Design review of a nanobody against a Burkholderiales HotDog domain protein

The target was an acyl-CoA thioesterase-like N-terminal HotDog domain-containing protein from Burkholderiales: MSDSNYFTRMQRGLASAPAVAGLLGGVVRVADLVAGTLESDYIATRAFLNPAGQVQGGMLGAMLDDVTAMLVTATLADGEFCTTLNLNLSFLRPAQAGPLLGRARLERRGRNVCNVVGELRQDGQVVAIATAICMLVRPA

The starting binder was this nanobody (VHH): QVQLQESGGGLVQAGGSLRLSCAASGSIFSDAFVGWYRQAPGKQREFVAISYLEDPTDAGSVKGRFTISRDNAKNTVYLQMNSLEPEDTAVYYCNVRHNGLEYWGQGTQVTVSA

Co-folded model of the target and the binder:
């Protein structure tokens, strides 16, 4: 991991986090680029609830998109970024308003494409999982 | 940077009330997540309550008994705890999240005697 890339500056408070992380309450807990993993905390607010009082699946998807993309971002040099091409979600258990833990693992890093898996946990149980395909964009 | 300091903990009998305060050394932005967590000895830290854009969310185990509030002009977050039970005994921590960063207080002890 570069000592001065965007991810590192964000972690030190020297660069702004993406705006969506603010909405999601996102904070990176651990990044282990040797293992190819990253964990982030999220908070689901009452604004995220469906009529049954459970976190809407799309909002869990936003958290999973964030944690998987953040792992890829942590590996990027300045001027590079990633964009999600596909995010496939499975919802395993209802989630309640409150904290969630996101985990991501890099399955494959090609020249232009990364395959990443993610999961969200609440109260020790997996509530949702994802597979993500991220495209790497580099300066010309 | 935000520094957080909790106060207002102590010993209280079951059925009693306490109000915890969390003073911040910097500005608490209106779009920050503010919250309270607690940790009993030998247990994992658990969520108690959060507030985002003045909308509170609390844990089911404390629903209706604890109320989070904030006074942005005073850079202070509060937790009003009513109908306390011995199971509420824990160190209570203030938490703020803003712009991808997280800040914790040092904690204040609440002890509820039978």
């Amino acid at each position: 991991m570069s000592d001065s890339n965007y991810f590192t500056r964000m972690q030190r408070g020297l660069a702004s986090a993406p705006a969506v992380a603010g909405l999601l309450g996102g904070v990176v807990r651990v990044a282990d680029l040797v293992a190819g993993t990253l964990e982030s905390d999220y908070i689901a607010t009452r604004a995220f609830l469906n009529p049954a009082g459970q976190v809407q699946g799309g909002m869990l998807g936003a958290m999973l998109d964030d944690v998987t993309a953040m792992l890829v971002t942590a590996t990027l040099a300045d001027g590079e970024f990633c964009t999600t091409l596909n995010l496939n979600l499975s919802f395993l258990r209802p989630a309640q308003a409150g904290p969630l833990l996101g985990r991501a693992r890099l399955e494959r890093r090609g020249r232009n494409v990364c395959n990443v898996v993610g999961e969200l946990r609440q109260d020790g149980q997996v509530v949702a999982i994802a597979t993500a395909i991220c495209m790497l964009v580099r300066p010309a | 940077q935000v520094q957080l300091q909790e106060s207002g903990g102590g010993l209280v009998q079951a059925g009693g009330s306490l109000r915890l305060s969390c003073a911040a050394s910097g500005s608490i932005f209106s779009d920050a997540f503010v919250g309270w967590y607690r940790q009993a000895p030998g247990k994992q830290r658990e969520f108690v309550a959060i507030s985002y854009l003045e909308d509170p969310t609390d844990a089911g185990s404390v629903k209706g008994r604890f109320t989070i509030s904030r006074d942005n002009a005073k850079n202070t977050v509060y937790l009003q705890m009513n109908s306390l039970e011995p199971e509420d005994t824990a160190v209570y921590y203030c938490n703020v999240r803003h712009n991808g960063l997280e800040y914790w207080g040092q904690g204040t002890q609440v002890t509820v005697s039978a």

The site took in a helical stretch of the target at Gly22 to Leu24, the strand residues Val27, Asp41 and Ile43, and nearby loops bearing Ala17, Thr45 and Ala97. The binder's CDR3 lay over Val27 and Asp41, and its CDR2 near Thr45 and Arg46. Numbering is sequential along each chain and follows no antibody scheme. All structures and binding outcomes here were computed, not measured.

It was through Arg97→Ile and Glu102→Arg, both in CDR3, that the binder was first modified, and its predicted affinity rose. Arg97 had bonded to the target's Gly25 backbone and Asp41, whereas Ile97 kept only the contact with Val27. Glu102 had placed a like charge beside Asp41, and Arg102 formed a salt bridge there instead. Relieving the repulsion while retaining a bridge plausibly helped. This variant became the parent sequence.

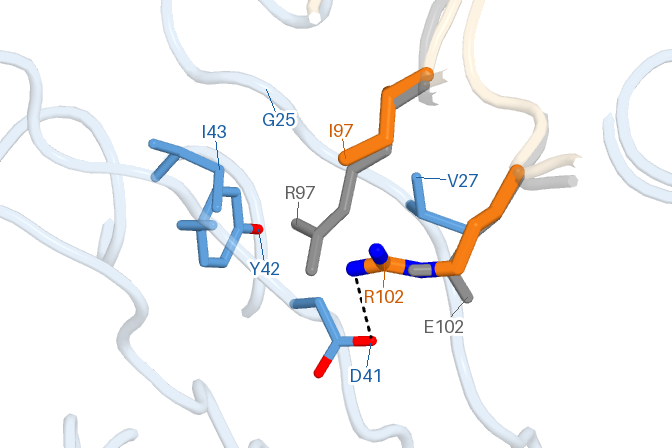
Arg97→Ile and Glu102→Arg near the target's Gly25, Val27, Asp41 and Ile43, with old side chains gray, new ones orange and target residues blue. The close-ups each come from a single predicted structure, whose polar contacts are dashed; only those that persist from model to model count as bonds in the text.

Ile50→Phe and Asp55→Pro in CDR2, with Ile97→Val, yielded a binder predicted to grip far less firmly than the parent sequence. Phe50 reached beyond the target's Ile43 to Thr45 and Gly98, and Val97 added Gly25 to its Val27 contact. Pro55 lost the aspartate's faint contact with Arg46 and Ala47. The contacts did not explain so large a drop.

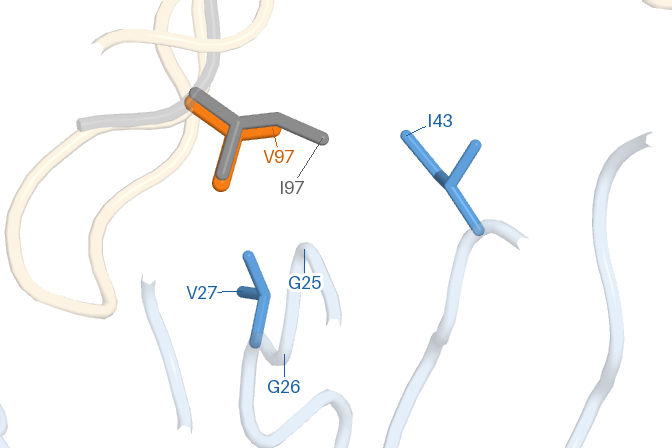
Ile97→Val beside the target's Gly25, Val27 and Ile43.

The takeaway for Phe33→Tyr in CDR1, with Tyr52→Arg and Thr57→Gln in CDR2, was that modelled binding deteriorated. Tyr33 added a hydrogen bond to the target's Leu23 backbone. However, Arg52 gave up the tyrosine's bond to Gly22 and its contact with Thr45, and Gln57 left Ala97. Long polar side chains may have suited these small, largely nonpolar surfaces poorly.

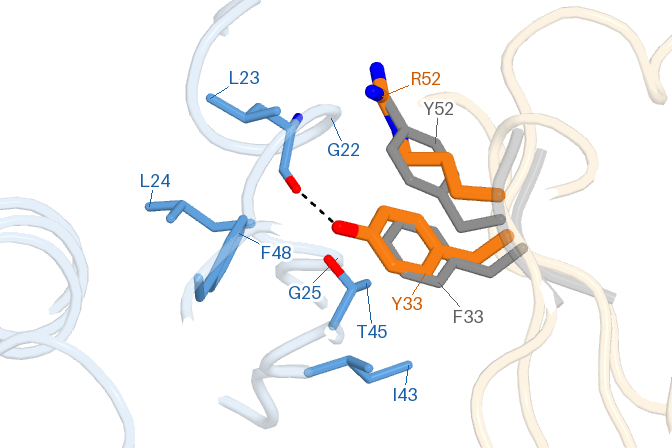
Phe33→Tyr and Tyr52→Arg near the target's Gly22, Leu23, Ile43 and Thr45.

The variant with Ile97→Lys and Asn99→His in CDR3 showed a large predicted loss relative to the parent sequence. Lys97 lay against the target's Val27 and Ile43 without bridging to Asp41, perhaps leaving an unpaired charge on a hydrophobic surface. His99 lost the asparagine's hydrogen bond to the Ala17 backbone. New bonds from the binder's Asp55 and Pro56 to Arg46 did not compensate.

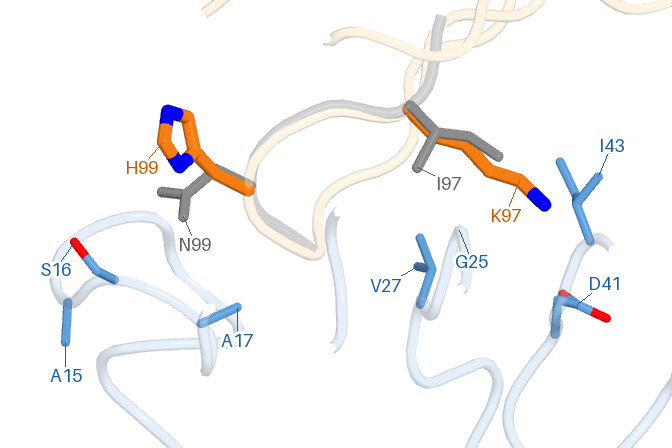
Ile97→Lys and Asn99→His near the target's Ala17, Val27, Asp41 and Ile43.

With Ile28→Phe in CDR1 and Thr57→Val, the modelled association seemed to improve. Residue 28 had no lasting target contact in either form. Val57, which swapped threonine's hydroxyl for a methyl, kept the target's Ala97 and also met Thr45. Nearby, the binder's Asp55 gained hydrogen bonds to the Arg46 and Ala47 backbone, and Pro56 bonded to Arg46. A better-seated CDR2 was the likely, though unisolated, cause. Both substitutions entered the parent sequence.

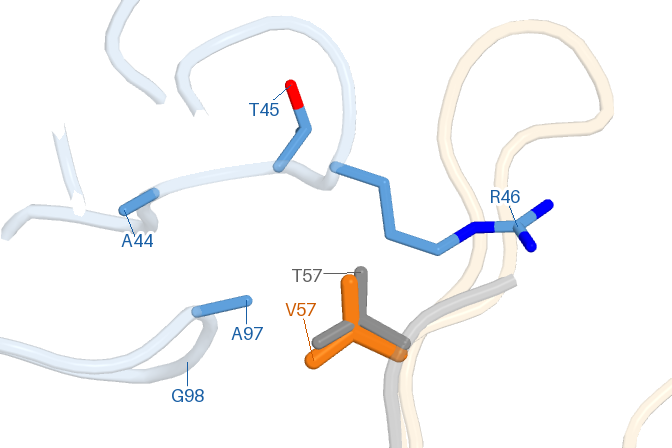
Thr57→Val near the target's Thr45, Arg46 and Ala97.

Glu54→Gly in CDR2 and Asn99→Val modified the binder next, and its predicted affinity held about steady. Position 54 stayed clear of the target. Val99 traded the Ala17 hydrogen bond for nonpolar contact with Ala17 and Gly22, while the binder's Gly100 gained a backbone bond to the target's Gly26, possibly offsetting the loss. The parent sequence was retained.

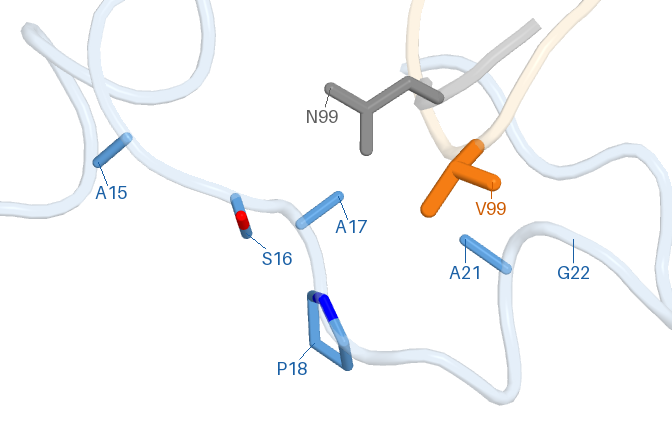
Asn99→Val near the target's Ser16, Ala17 and Gly22.

Asp55→Tyr and Arg102→Asn yielded a binder expected to hold the target far less firmly. Asp55 had formed a salt bridge with the target's Arg46 and bonded to the Arg46 and Ala47 backbone, but Tyr55 merely rested on Ala47. Asn102 stayed on Val27 without a charge to offer Asp41, and the binder's Ile97 slipped off Val27. Losing either charge pairing could have driven the decline.

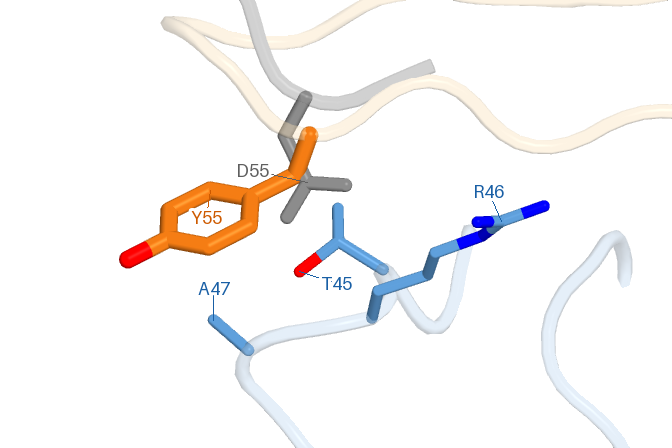
Asp55→Tyr beside the target's Thr45, Arg46 and Ala47.

For Val57→Phe and Asn99→Leu, the upshot was weaker predicted binding. Phe57 spread beyond the target's Thr45 and Ala97 onto Ile43, Arg46 and Gly98, yet the binder's Asp55 lost its bonds to the target backbone, suggesting that the ring displaced it. Leu99 only grazed Ala17, where asparagine had made a hydrogen bond.

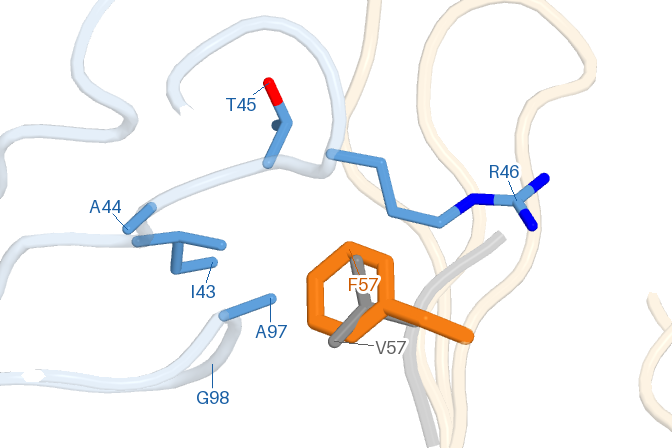
Val57→Phe among the target's Ile43, Thr45, Arg46, Ala97 and Gly98.

Binding was then modelled for Leu53→Tyr, Pro56→Lys and Asp58→Tyr, all in CDR2, and the result was a gain over the parent sequence. Positions 53 and 58 made no stable target contact before or after. Lys56 only brushed the target's Arg46, giving up proline's contact and backbone bond. The contacts left this gain unexplained. All three substitutions were carried forward.

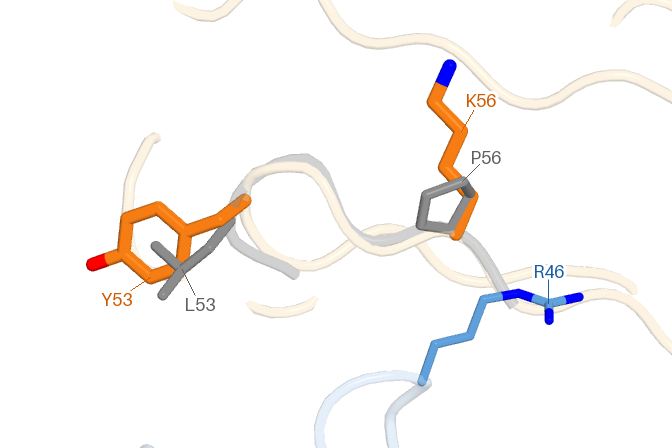
Pro56→Lys and Leu53→Tyr, shown with the target's Arg46.

With Ile50→Glu and Arg102→Thr, the predicted association deteriorated sharply, and no reliable bound arrangement emerged. Ile50 had rested on the target's Ile43, a hydrophobic partner ill suited to a carboxylate, and threonine could not reproduce the salt bridge from Arg102 to Asp41. Either change might have been responsible.

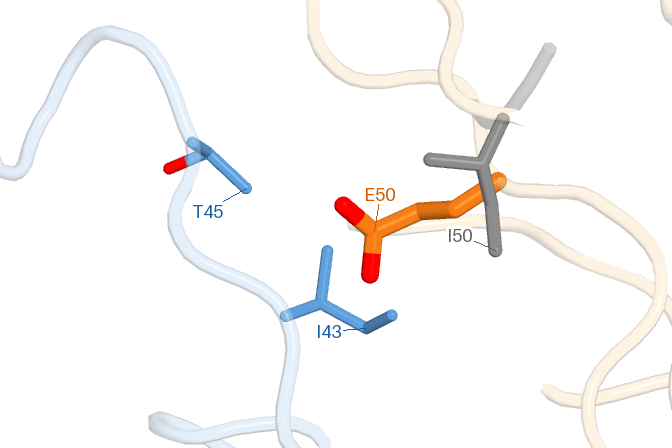
Ile50→Glu near the target's Ile43 and Thr45.

When the binder was modified through Asp31→Glu in CDR1 and Tyr53→Arg, its predicted affinity stayed about level. Neither position engaged the target before or after, consistent with their tolerating a longer side chain or a new charge. The parent sequence stood.

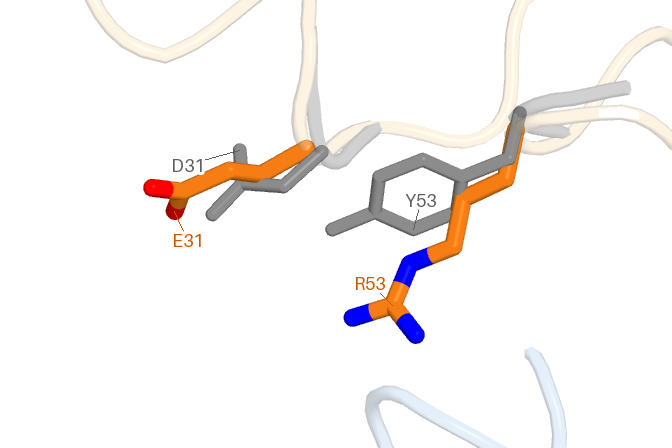
Asp31→Glu and Tyr53→Arg, with no target residue close enough to be drawn.

Val34→Ala in CDR1, Tyr52→Phe and Lys56→Ile yielded a binder predicted to grip about as firmly as the parent sequence. Position 34 remained off the interface, and Ile56 skimmed the target's Arg46 as lysine had. Phe52 kept Thr45 but lost the hydrogen bond to Gly22, suggesting that the hydroxyl was dispensable. These substitutions were not adopted.

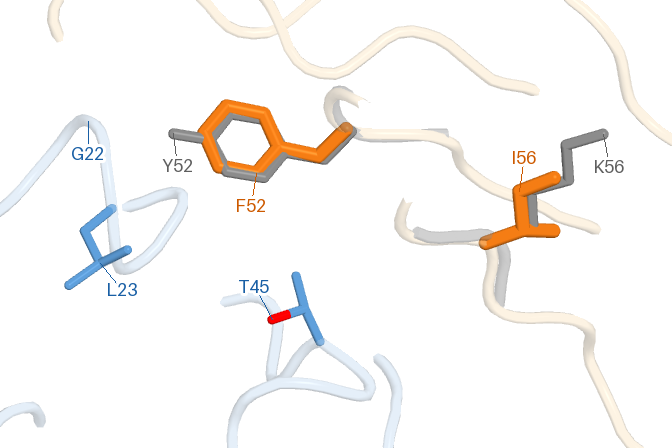
Tyr52→Phe and Lys56→Ile, shown with the target's Gly22, Leu23 and Thr45.

The takeaway for Phe33→Met, Asp55→Asn and Arg102→Tyr was a steep fall in modelled binding, with no dependable placement on the target. The substitutions removed a ring that had covered the target's Gly25, Ile43 and Thr45, the carboxylate at the Arg46 and Ala47 backbone, and the positive charge paired with Asp41. Their separate costs could not be resolved.

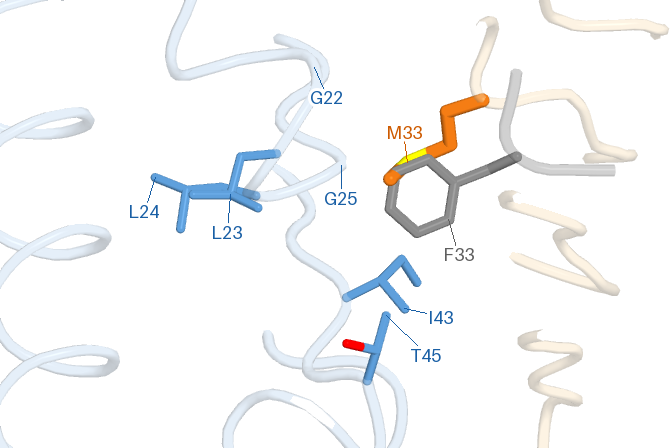
Phe33→Met near the target's Gly25, Ile43 and Thr45.

Examining the Tyr52→Leu and Val57→Met variant gave a predicted loss relative to the parent sequence. Leu52 kept the target's Thr45 but lost the Gly22 bond, while Met57 touched Thr45 as well as Ala97. Since Phe52 had lacked that bond without evident cost, the missing ring or the longer side chain at 57 seemed a likelier cause.

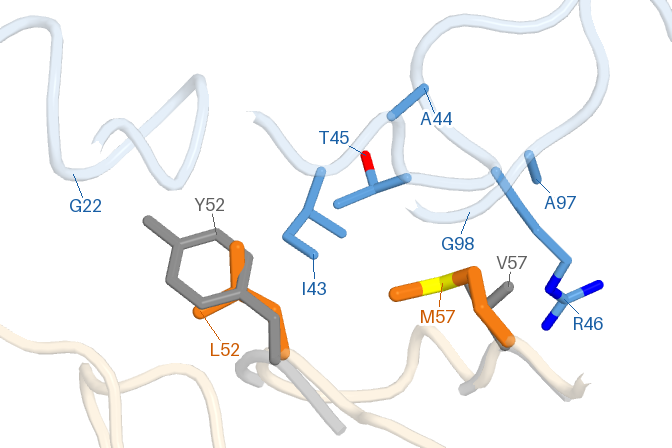
Val57→Met and Tyr52→Leu near the target's Gly22, Thr45 and Ala97.

With Ile97→Lys and Asn99→Ser, the computed association seemed to weaken. Lys97 again met the target's Val27 and Ile43 without pairing with Asp41. The shorter Ser99 lost the Ala17 hydrogen bond and hardly reached Ser16 or Ala17. Both Lys97 variants also changed Asn99, so lysine's own cost remained uncertain.

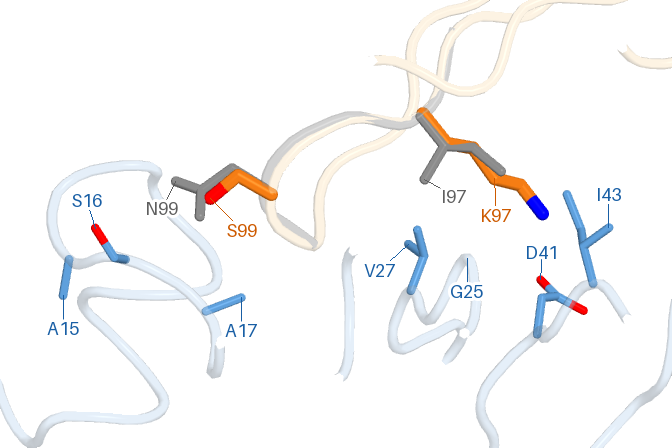
Ile97→Lys and Asn99→Ser near the target's Ser16, Ala17, Val27 and Ile43.

The best design carried Ile28→Phe, Leu53→Tyr, Pro56→Lys, Thr57→Val, Asp58→Tyr, Arg97→Ile and Glu102→Arg. It was predicted to bind far better than the start, through a confidently modelled interface: QVQLQESGGGLVQAGGSLRLSCAASGSFFSDAFVGWYRQAPGKQREFVAISYYEDKVYAGSVKGRFTISRDNAKNTVYLQMNSLEPEDTAVYYCNVIHNGLRYWGQGTQVTVSA

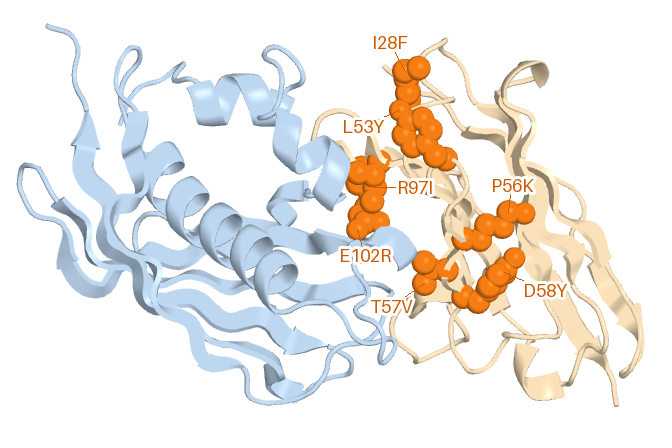
The whole final complex, with the target pale blue, the binder pale orange and side chains that differ from the start as orange spheres.

Because substitutions always came in groups, the lessons for single positions remain inferences. The predictions favored a positive side chain at binder position 102 facing the target's Asp41, and aspartate at 55 bonding to the Arg46 and Ala47 backbone. Every variant that removed either was predicted to bind far worse. They also favored nonpolar cover from the binder's Phe33 and Ile50 on the target's Ile43, Ile97 on Val27, and a compact Val57 on Ala97. An aromatic ring suited position 52 against Thr45. Asparagine suited position 99 at the Ala17 backbone, although valine appeared tolerable, and positions 31, 34, 53, 54 and 56 seemed permissive.

The predictions argued against an acidic residue beside the target's Asp41, an unpaired charge over Val27 or Ile43, and larger side chains at binder position 57, even where these touched more of the target.